# Mutations in a nanobody modeled against a red algal cytochrome b5 domain

The target was a cytochrome b5 heme-binding domain-containing protein from Rhodophyta.

Target sequence: MKVSSARAGKVPLKPGFSQLDWLRKKSTKIPPRPRNILLEELREHSSVGNAWTAVRGKVYDISHYLDYHPGGGPYLMMAAGKDATALFDKYHSWVNIEFMLDRMVIGTLVGNHT

Starting nanobody, numbered sequentially along the chain: QVQLQESGGGLVQAGGSLRLSCAASGRTSSLDFIGWFRQAPGKEREFVATVFSDDGRIVYADFVKGRFTLSRDNAKNMVYLQMNSLKPEDTAVYYCGADNFAGFSSGRREPAYWGQGTQVTVSS

The predicted pose of the binder on its target:
Amino acid sequence: MKVSSARAGKVPLKPGFSQLDWLRKKSTKIPPRPRNILLEELREHSSVGNAWTAVRGKVYDISHYLDYHPGGGPYLMMAAGKDATALFDKYHSWVNIEFMLDRMVIGTLVGNHT
Amino acid sequence: QVQLQESGGGLVQAGGSLRLSCAASGRTSSLDFIGWFRQAPGKEREFVATVFSDDGRIVYADFVKGRFTLSRDNAKNMVYLQMNSLKPEDTAVYYCGADNFAGFSSGRREPAYWGQGTQVTVSS
């Protein structure tokens, strides 16, 4: 699989929205008290500006990170409004989200009954 | 490999409509999204709209919601962008872009696969 990168390397980052800027912004956030979140509630948070995802039982508010992700909306928005555990596990991406979004955990996804 | 080919661009009056098409070919089963992006002269490329292959959900950038409608034909591997109520500020080269979710974990800043682009020009 070949990654085409020549044109991508010329797009400037928006000023103030680097990964270092995100780490600074994240460090000022106070995580809310965690609560149980049903899948139905998670599904209501699937839009730009109001996006949550669940990975390995943790529900993250990803809304504030979207502007800091260099590739823009499509990658992380694929996970919005759903349990994305299988998606992140398929690509071994859960380590990245745990680090970048450690202060954005808002609760625990509670599952459906049998 | 994946190949993307845009079509449907052109010159249109303000308030008019255009329908862009993106034909995808090759190993398209590996793609997690196909979407539209645009780049005006001297500006950064910006996200317009995308569809996700796993659930068919469509996401729009805030600036185009309500005026543009994305649709797809899975049997033909086609993704369309119906653009209505066009404004001169919509003038740009429109690109079809696609990737899989591994792009997030590998730190890719833009989709791995791009078409050549199609020019949309909206006159006042």

All structures and binding outcomes were computed predictions rather than measurements.

## F52Y

Binder F52, in CDR2, lay against target P74, M77 and M78. With F52Y, the binder was predicted to hold the target more firmly, and this mutant became the working design. Tyrosine kept that packing and hydrogen-bonded to the P74 backbone, so its hydroxyl probably added an anchor without sacrificing the ring's fit.

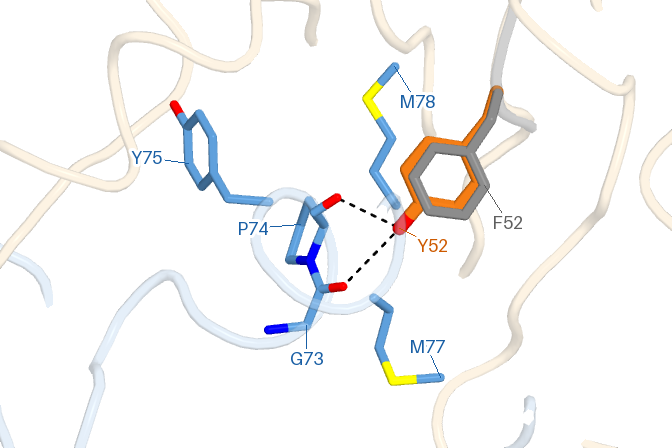
F52Y (old side chain gray, new orange) with target P74, M77 and M78 (blue). Only one of the repeated predictions is pictured each time, with dashes for its possible hydrogen bonds; the text goes by what most predictions agree on, which may be fewer bonds.

## F104K

Binder F104, in CDR3, contacted target Y65, H69, Y75, L76, F88 and I97. F104K disfavored binding in the model and was discarded. Lysine found no stable partner, the pose moved, and the binder lost its D32 hydrogen bond to Y91, D55 salt bridge to K82 and F101 contact with F88. A charge probably suited this largely hydrophobic pocket poorly.

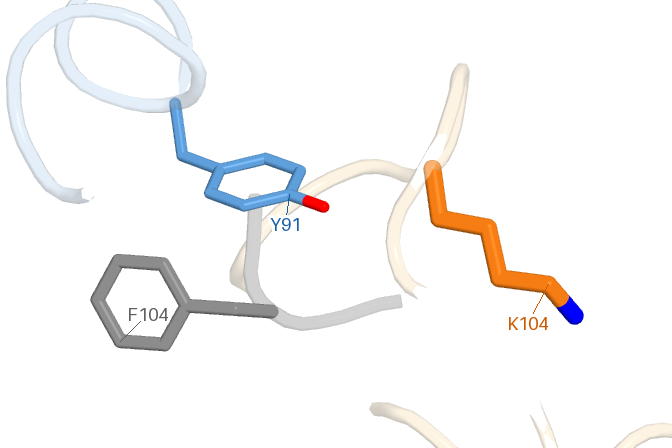
F104K near target Y91, with the old binder superposed on the new pose.

## D32S/R57V/F101V/F104Y

Binder D32 hydrogen-bonded to target Y91, and R57 to the backbone of M77, M78 and A80; F101 and F104 both packed against target Y75 and F88. Incorporating D32S/R57V/F101V/F104Y was predicted to reduce affinity sharply. The mutant could not be placed reliably, and no single mutation could be blamed.

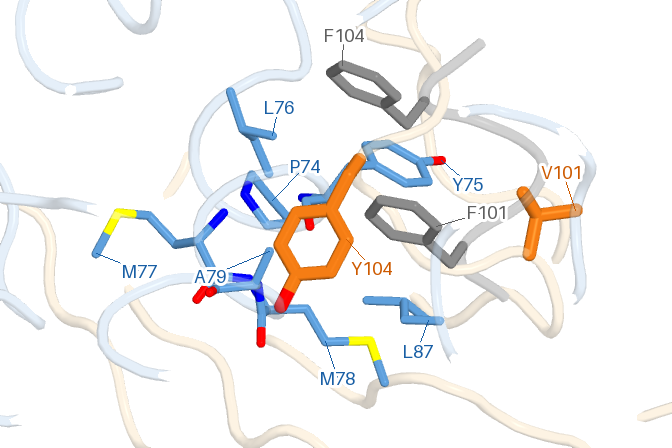
F104Y and F101V, superposed on the earlier pose, with target Y75, L76, M78 and L87.

## R57G/F104L/G107Y/E110M

Besides replacing R57 and F104, this mutant altered binder G107, which grazed target P70, and E110, which touched G9 and bonded through its backbone to Y75. The prediction for R57G/F104L/G107Y/E110M was strongly affinity-reducing. Its binding geometry was uncertain, leaving the cause unresolved.

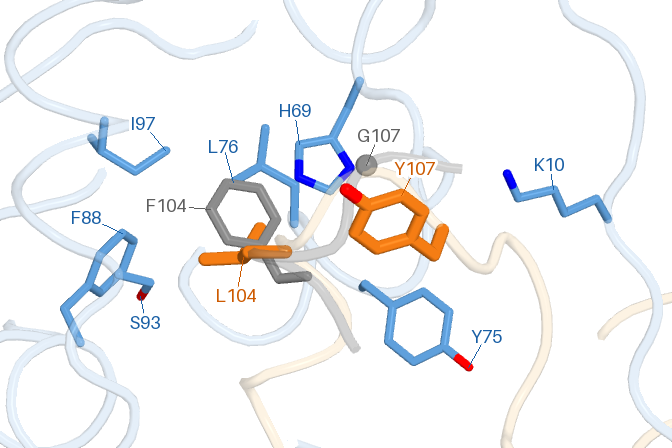
F104L and G107Y with target K10, H69, Y75 and F88.

## E110Y

Here only binder E110, the CDR3 partner of target G9 and Y75, was replaced. With E110Y adopted, the binder was expected to bind about as before, and the working design was retained. Tyrosine packed against target V11 and kept the backbone bond to Y75, while binder R108 gained a backbone bond with G71. The glutamate's charge therefore seemed dispensable.

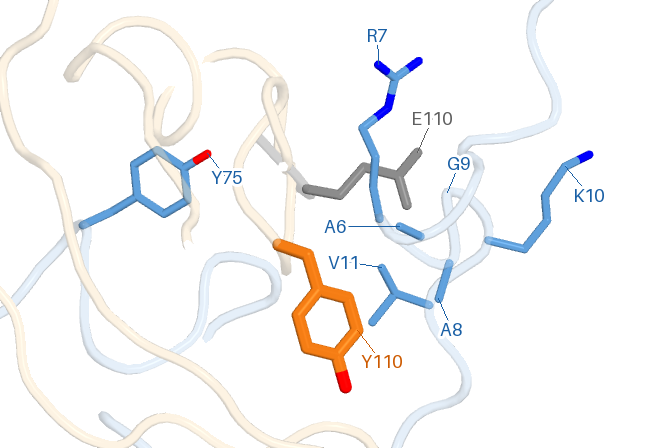
E110Y with target G9, V11 and Y75.

## P111A

Binder P111, in CDR3, only brushed target Y75. With P111A, the modeled binder held the target far less firmly. No dependable pose emerged, and so slight a contact did not explain the loss. Proline restricts the backbone and may have supported the loop's shape in this sequence context.

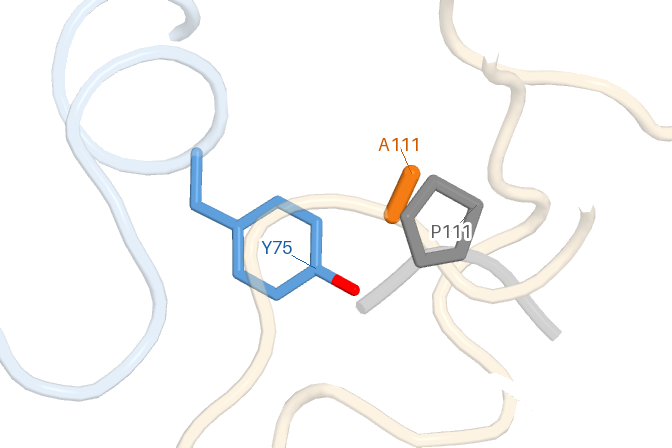
P111A beside target Y75.

## D32W

Binder D32, in CDR1, touched target M78 and hydrogen-bonded to Y91. D32W was predicted to disfavor binding and was rejected. Tryptophan packed against both residues, but the hydrogen bond disappeared and the pose changed. Although binder D62 and F104 gained contacts with V48 and W94, respectively, F101 lost Y75, M78 and F88. The bulky ring probably displaced more useful packing than it supplied.

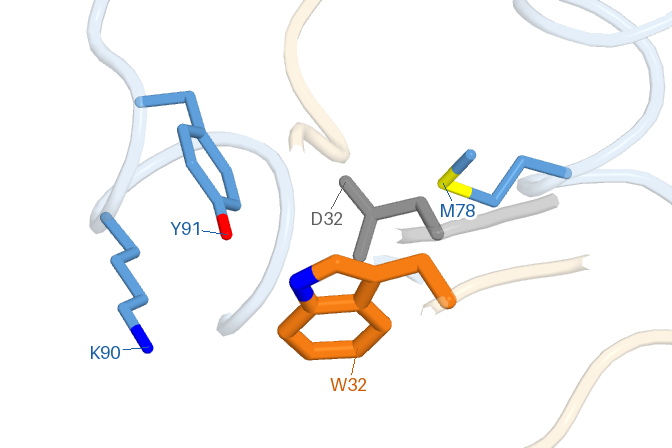
D32W with target M78, K90 and Y91.

## F104H

Binder F104 occupied the pocket lined by target Y75, L76 and F88. Incorporating F104H lowered the computed affinity. Histidine hydrogen-bonded to target H69 and packed against H69, Y75 and W94, but gave up L76 and F88, among others. The D32 bond to Y91 and F101 contact with F88 also vanished. As with lysine, greater polarity seemed ill-suited here.

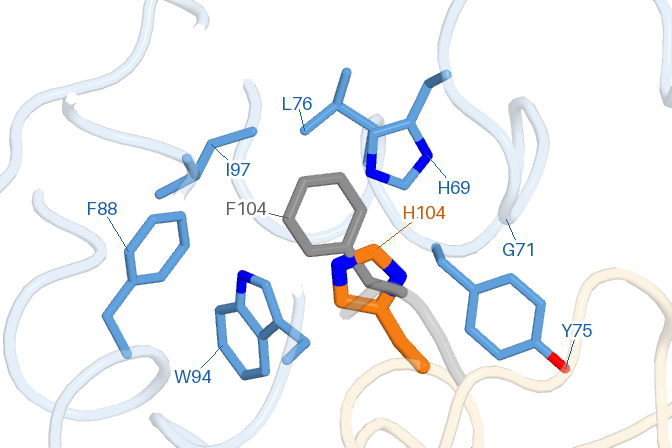
F104H with target H69, Y75, F88 and W94.

## Y52F/V59A/D99G/S105R

Binder Y52 bonded to the target P74 backbone, V59 rested on M77, D99 hydrogen-bonded to Y75, and S105 skimmed S93. Y52F/V59A/D99G/S105R was classed as strongly affinity-reducing in the prediction, and gave no trustworthy complex. Losing the Y52 hydroxyl and D99 carboxylate may have contributed, although only the former had been tested alone.

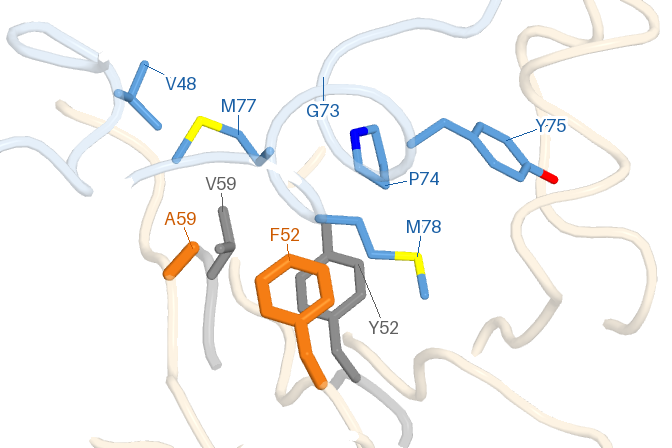
Y52F and V59A with target V48, P74, M77 and M78.

## R108A

Binder R108, in CDR3, made marginal contact with target P70. Once R108A was introduced, the binder was predicted to bind much as before, so the mutation was not kept. The pose shifted and alanine formed a backbone-to-backbone hydrogen bond with target G71. The arginine side chain apparently contributed little.

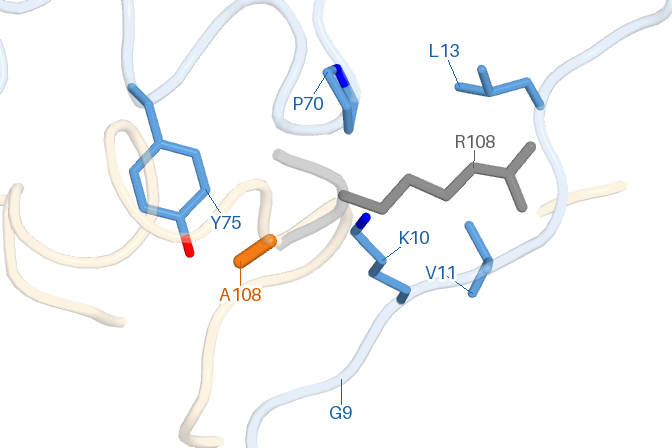
R108A with target V11, L13 and P70.

## Y52L/N100S/F101P/E110G

Binder Y52 covered target P74, M77 and M78, while F101 reached Y75, M78, L87, F88 and Y91. N100 lightly touched Y75 and Y91, and E110 contacted G9 and Y75. With Y52L/N100S/F101P/E110G, the predicted hold on the target was much weaker. No pose was credible; removing two well-packed rings was a plausible but unproven cause.

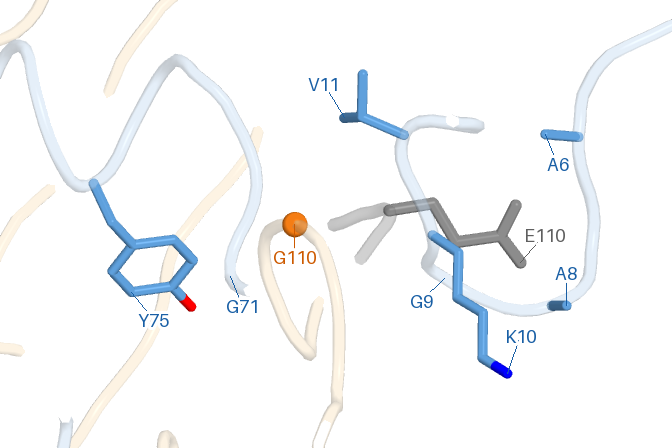
E110G with target G9, V11, G71 and Y75.

## F101I

Binder F101, in CDR3, spanned the helical target residues Y75, M78, L87, F88 and Y91. F101I disfavored modeled binding. Isoleucine retained M78, L87 and Y91 but no longer reached Y75 or F88, suggesting that this site needed the ring's breadth as well as its hydrophobicity.

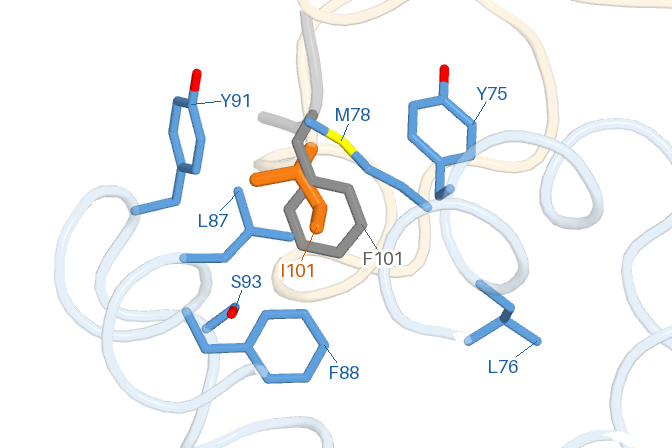
F101I with target Y75, M78, L87, F88 and Y91.

## Y52F/N100S/G103A/S105G

Binder Y52 bonded to target P74, whereas N100 and G103 only grazed Y75, with N100 also near Y91 and S105 near S93. Incorporating Y52F/N100S/G103A/S105G was expected to reduce affinity greatly. The model settled on no reliable arrangement. Beyond the lost hydroxyl, exchanging glycines may have altered the CDR3 conformation.

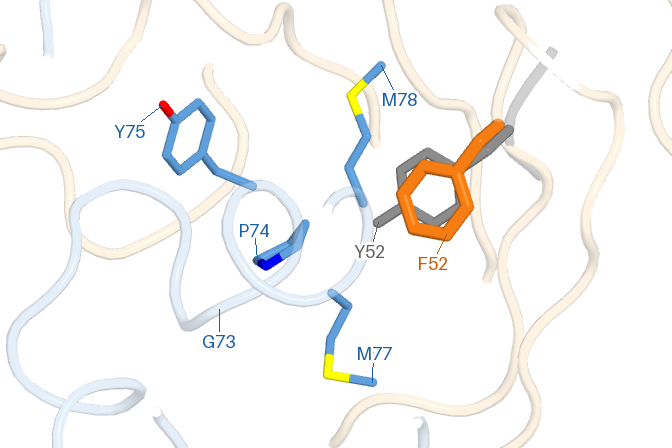
Y52F with target P74, M77 and M78.

## S105Q

Binder S105 sat at the edge of the interface, just touching target S93. S105Q was predicted to be affinity-neutral and was not carried forward. Glutamine brushed target Y91, H92, S93 and N96, while binder R57 lost its bond to the A80 backbone. The extra length apparently found no firm partner.

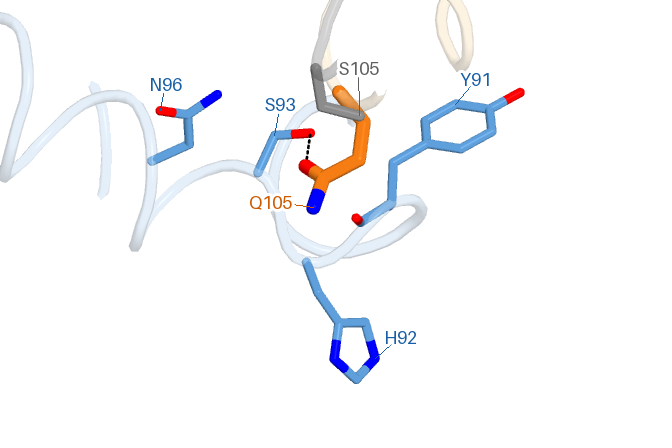
S105Q with target Y91, H92, S93 and N96.

## V59L/F104V/E110Y/P111A

Binder V59, in CDR2, touched target M77, and F104 filled the pocket beside Y75 and L76. E110 contacted G9 and Y75, which P111 also grazed. Once V59L/F104V/E110Y/P111A was adopted, the binder was predicted to bind far more tightly, and this mutant became the working design.

In a shifted pose, L59 reached target V48 as well as M77. V104 packed against Y75 and L76 and bonded through its backbone to H69. Y110 lay against G72 and P74 and made a backbone-to-backbone bond with G71, while the A111 backbone bonded to Y75. Binder R109 gained a bond to the P70 backbone, and R57 traded the A80 backbone for that of S46.

Unlike proline, alanine has a backbone NH to donate, which may have helped the loop settle differently. Yet alone, P111A had been strongly unfavorable and E110Y neutral. The gain thus seemed to depend on the combination, and no one mutation could be credited.

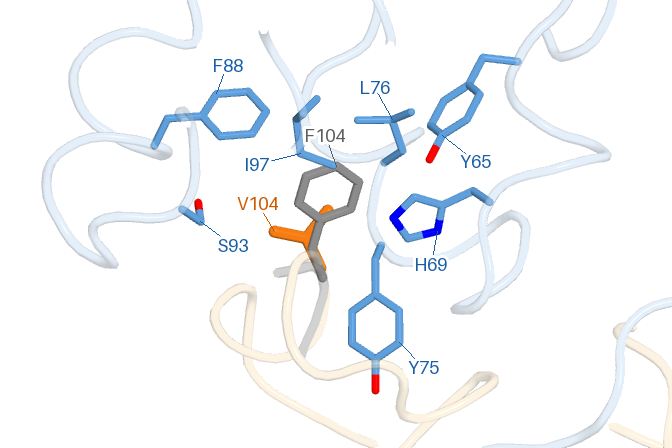
F104V with target H69, Y75, L76 and F88.

## Y52L/L59V/V104F/R109D

Binder Y52 and L59 shared target M77, V104 contacted H69, Y75 and L76, and R109 touched V11 and bonded to the P70 backbone. With Y52L/L59V/V104F/R109D, the binder was modeled as holding the target far less firmly. Its placement was uncertain. The two reversions could not be separated from the loss of the Y52 ring or the charge reversal at 109.

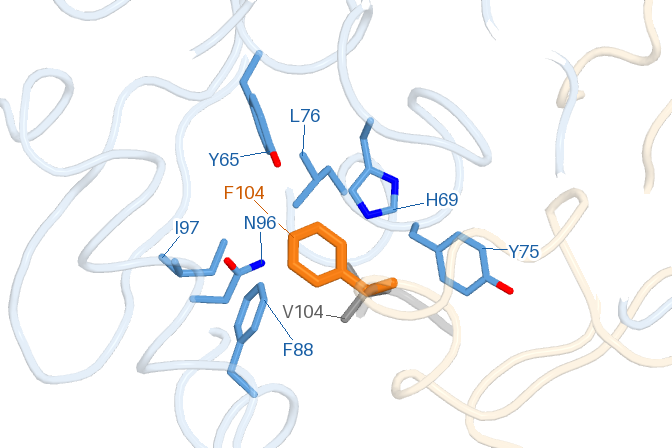
V104F with target H69, Y75, L76 and F88.

## V104L

Binder V104 packed against target Y75 and L76, with a backbone bond to H69. V104L was computed to disfavor binding and was discarded. Leucine kept these interactions and added packing against H69 and F88, but binder N100 lost contact with Y91. The longer side chain may have nudged the loop out of position, so fuller packing did not mean a better fit.

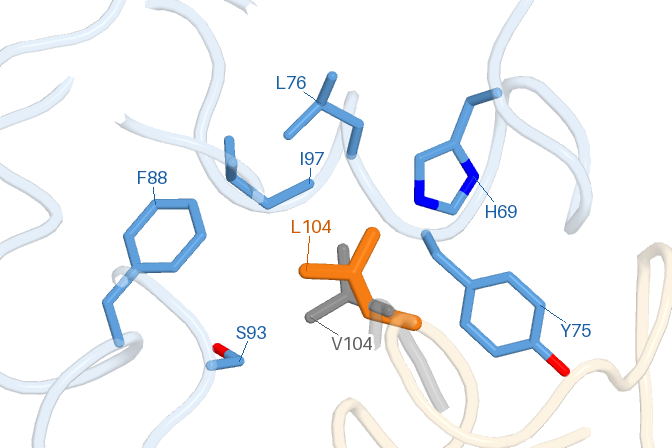
V104L with target H69, Y75, L76 and F88.

## F33N/Y52W/Y110L/Y113G

Binder F33, Y52 and Y110 all lay against target P74, whereas Y113 had no lasting contact. Incorporating F33N/Y52W/Y110L/Y113G was predicted to reduce affinity severely. No convincing pose was found. Changing three rings around P74 may have disrupted their joint fit, though none of these mutations was tested alone.

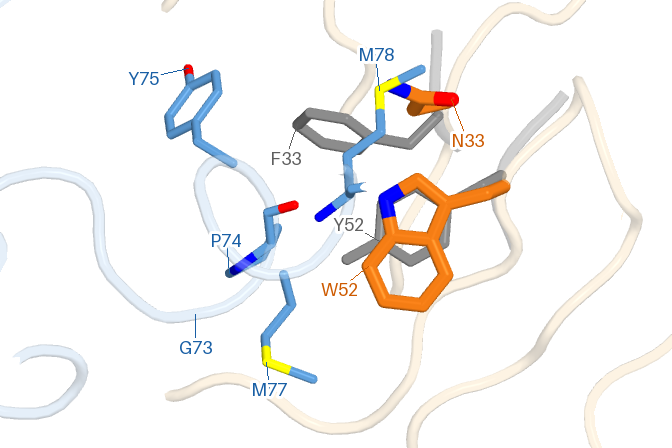
Y52W and F33N, superposed on the earlier pose, with target P74, Y75 and M78.

## The final design and the target's preferences

The best design carried F52Y/V59L/F104V/E110Y/P111A. It was predicted to bind far better than the starting nanobody, through a confidently modeled interface.

Final sequence: QVQLQESGGGLVQAGGSLRLSCAASGRTSSLDFIGWFRQAPGKEREFVATVYSDDGRILYADFVKGRFTLSRDNAKNMVYLQMNSLKPEDTAVYYCGADNFAGVSSGRRYAAYWGQGTQVTVSS

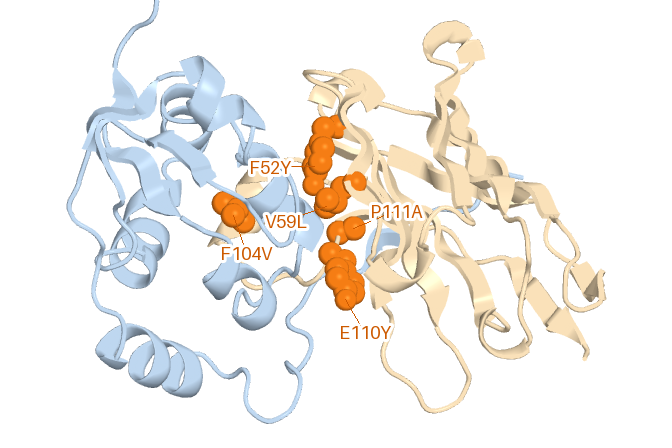
The final complex, with the target pale blue, the binder pale orange and the mutated side chains as orange spheres.

The predictions favored aromatic coverage of the target helix bearing P74, Y75, M77 and M78. Binder F33, F37, F47, Y52 and Y110 surrounded P74, with tyrosine preferred to phenylalanine at 52, where it also bonded to the target backbone. Position 101 favored a broad ring reaching Y75, M78, L87, F88 and Y91. Position 104 favored a nonpolar side chain, with valine preferred to leucine in the final loop. L59, Y110 and A111 were supported only together with V104.

Polar contacts framed this core: binder D32 bonded to target Y91, D99 to Y75, and D54 and D55 paired with K82, although only D32 was varied alone. Binder positions 105 and 108 tolerated the single substitutions tried. The predictions argued against tryptophan at 32, isoleucine at 101, lysine or histidine at 104, and alanine at 111 without its accompanying mutations.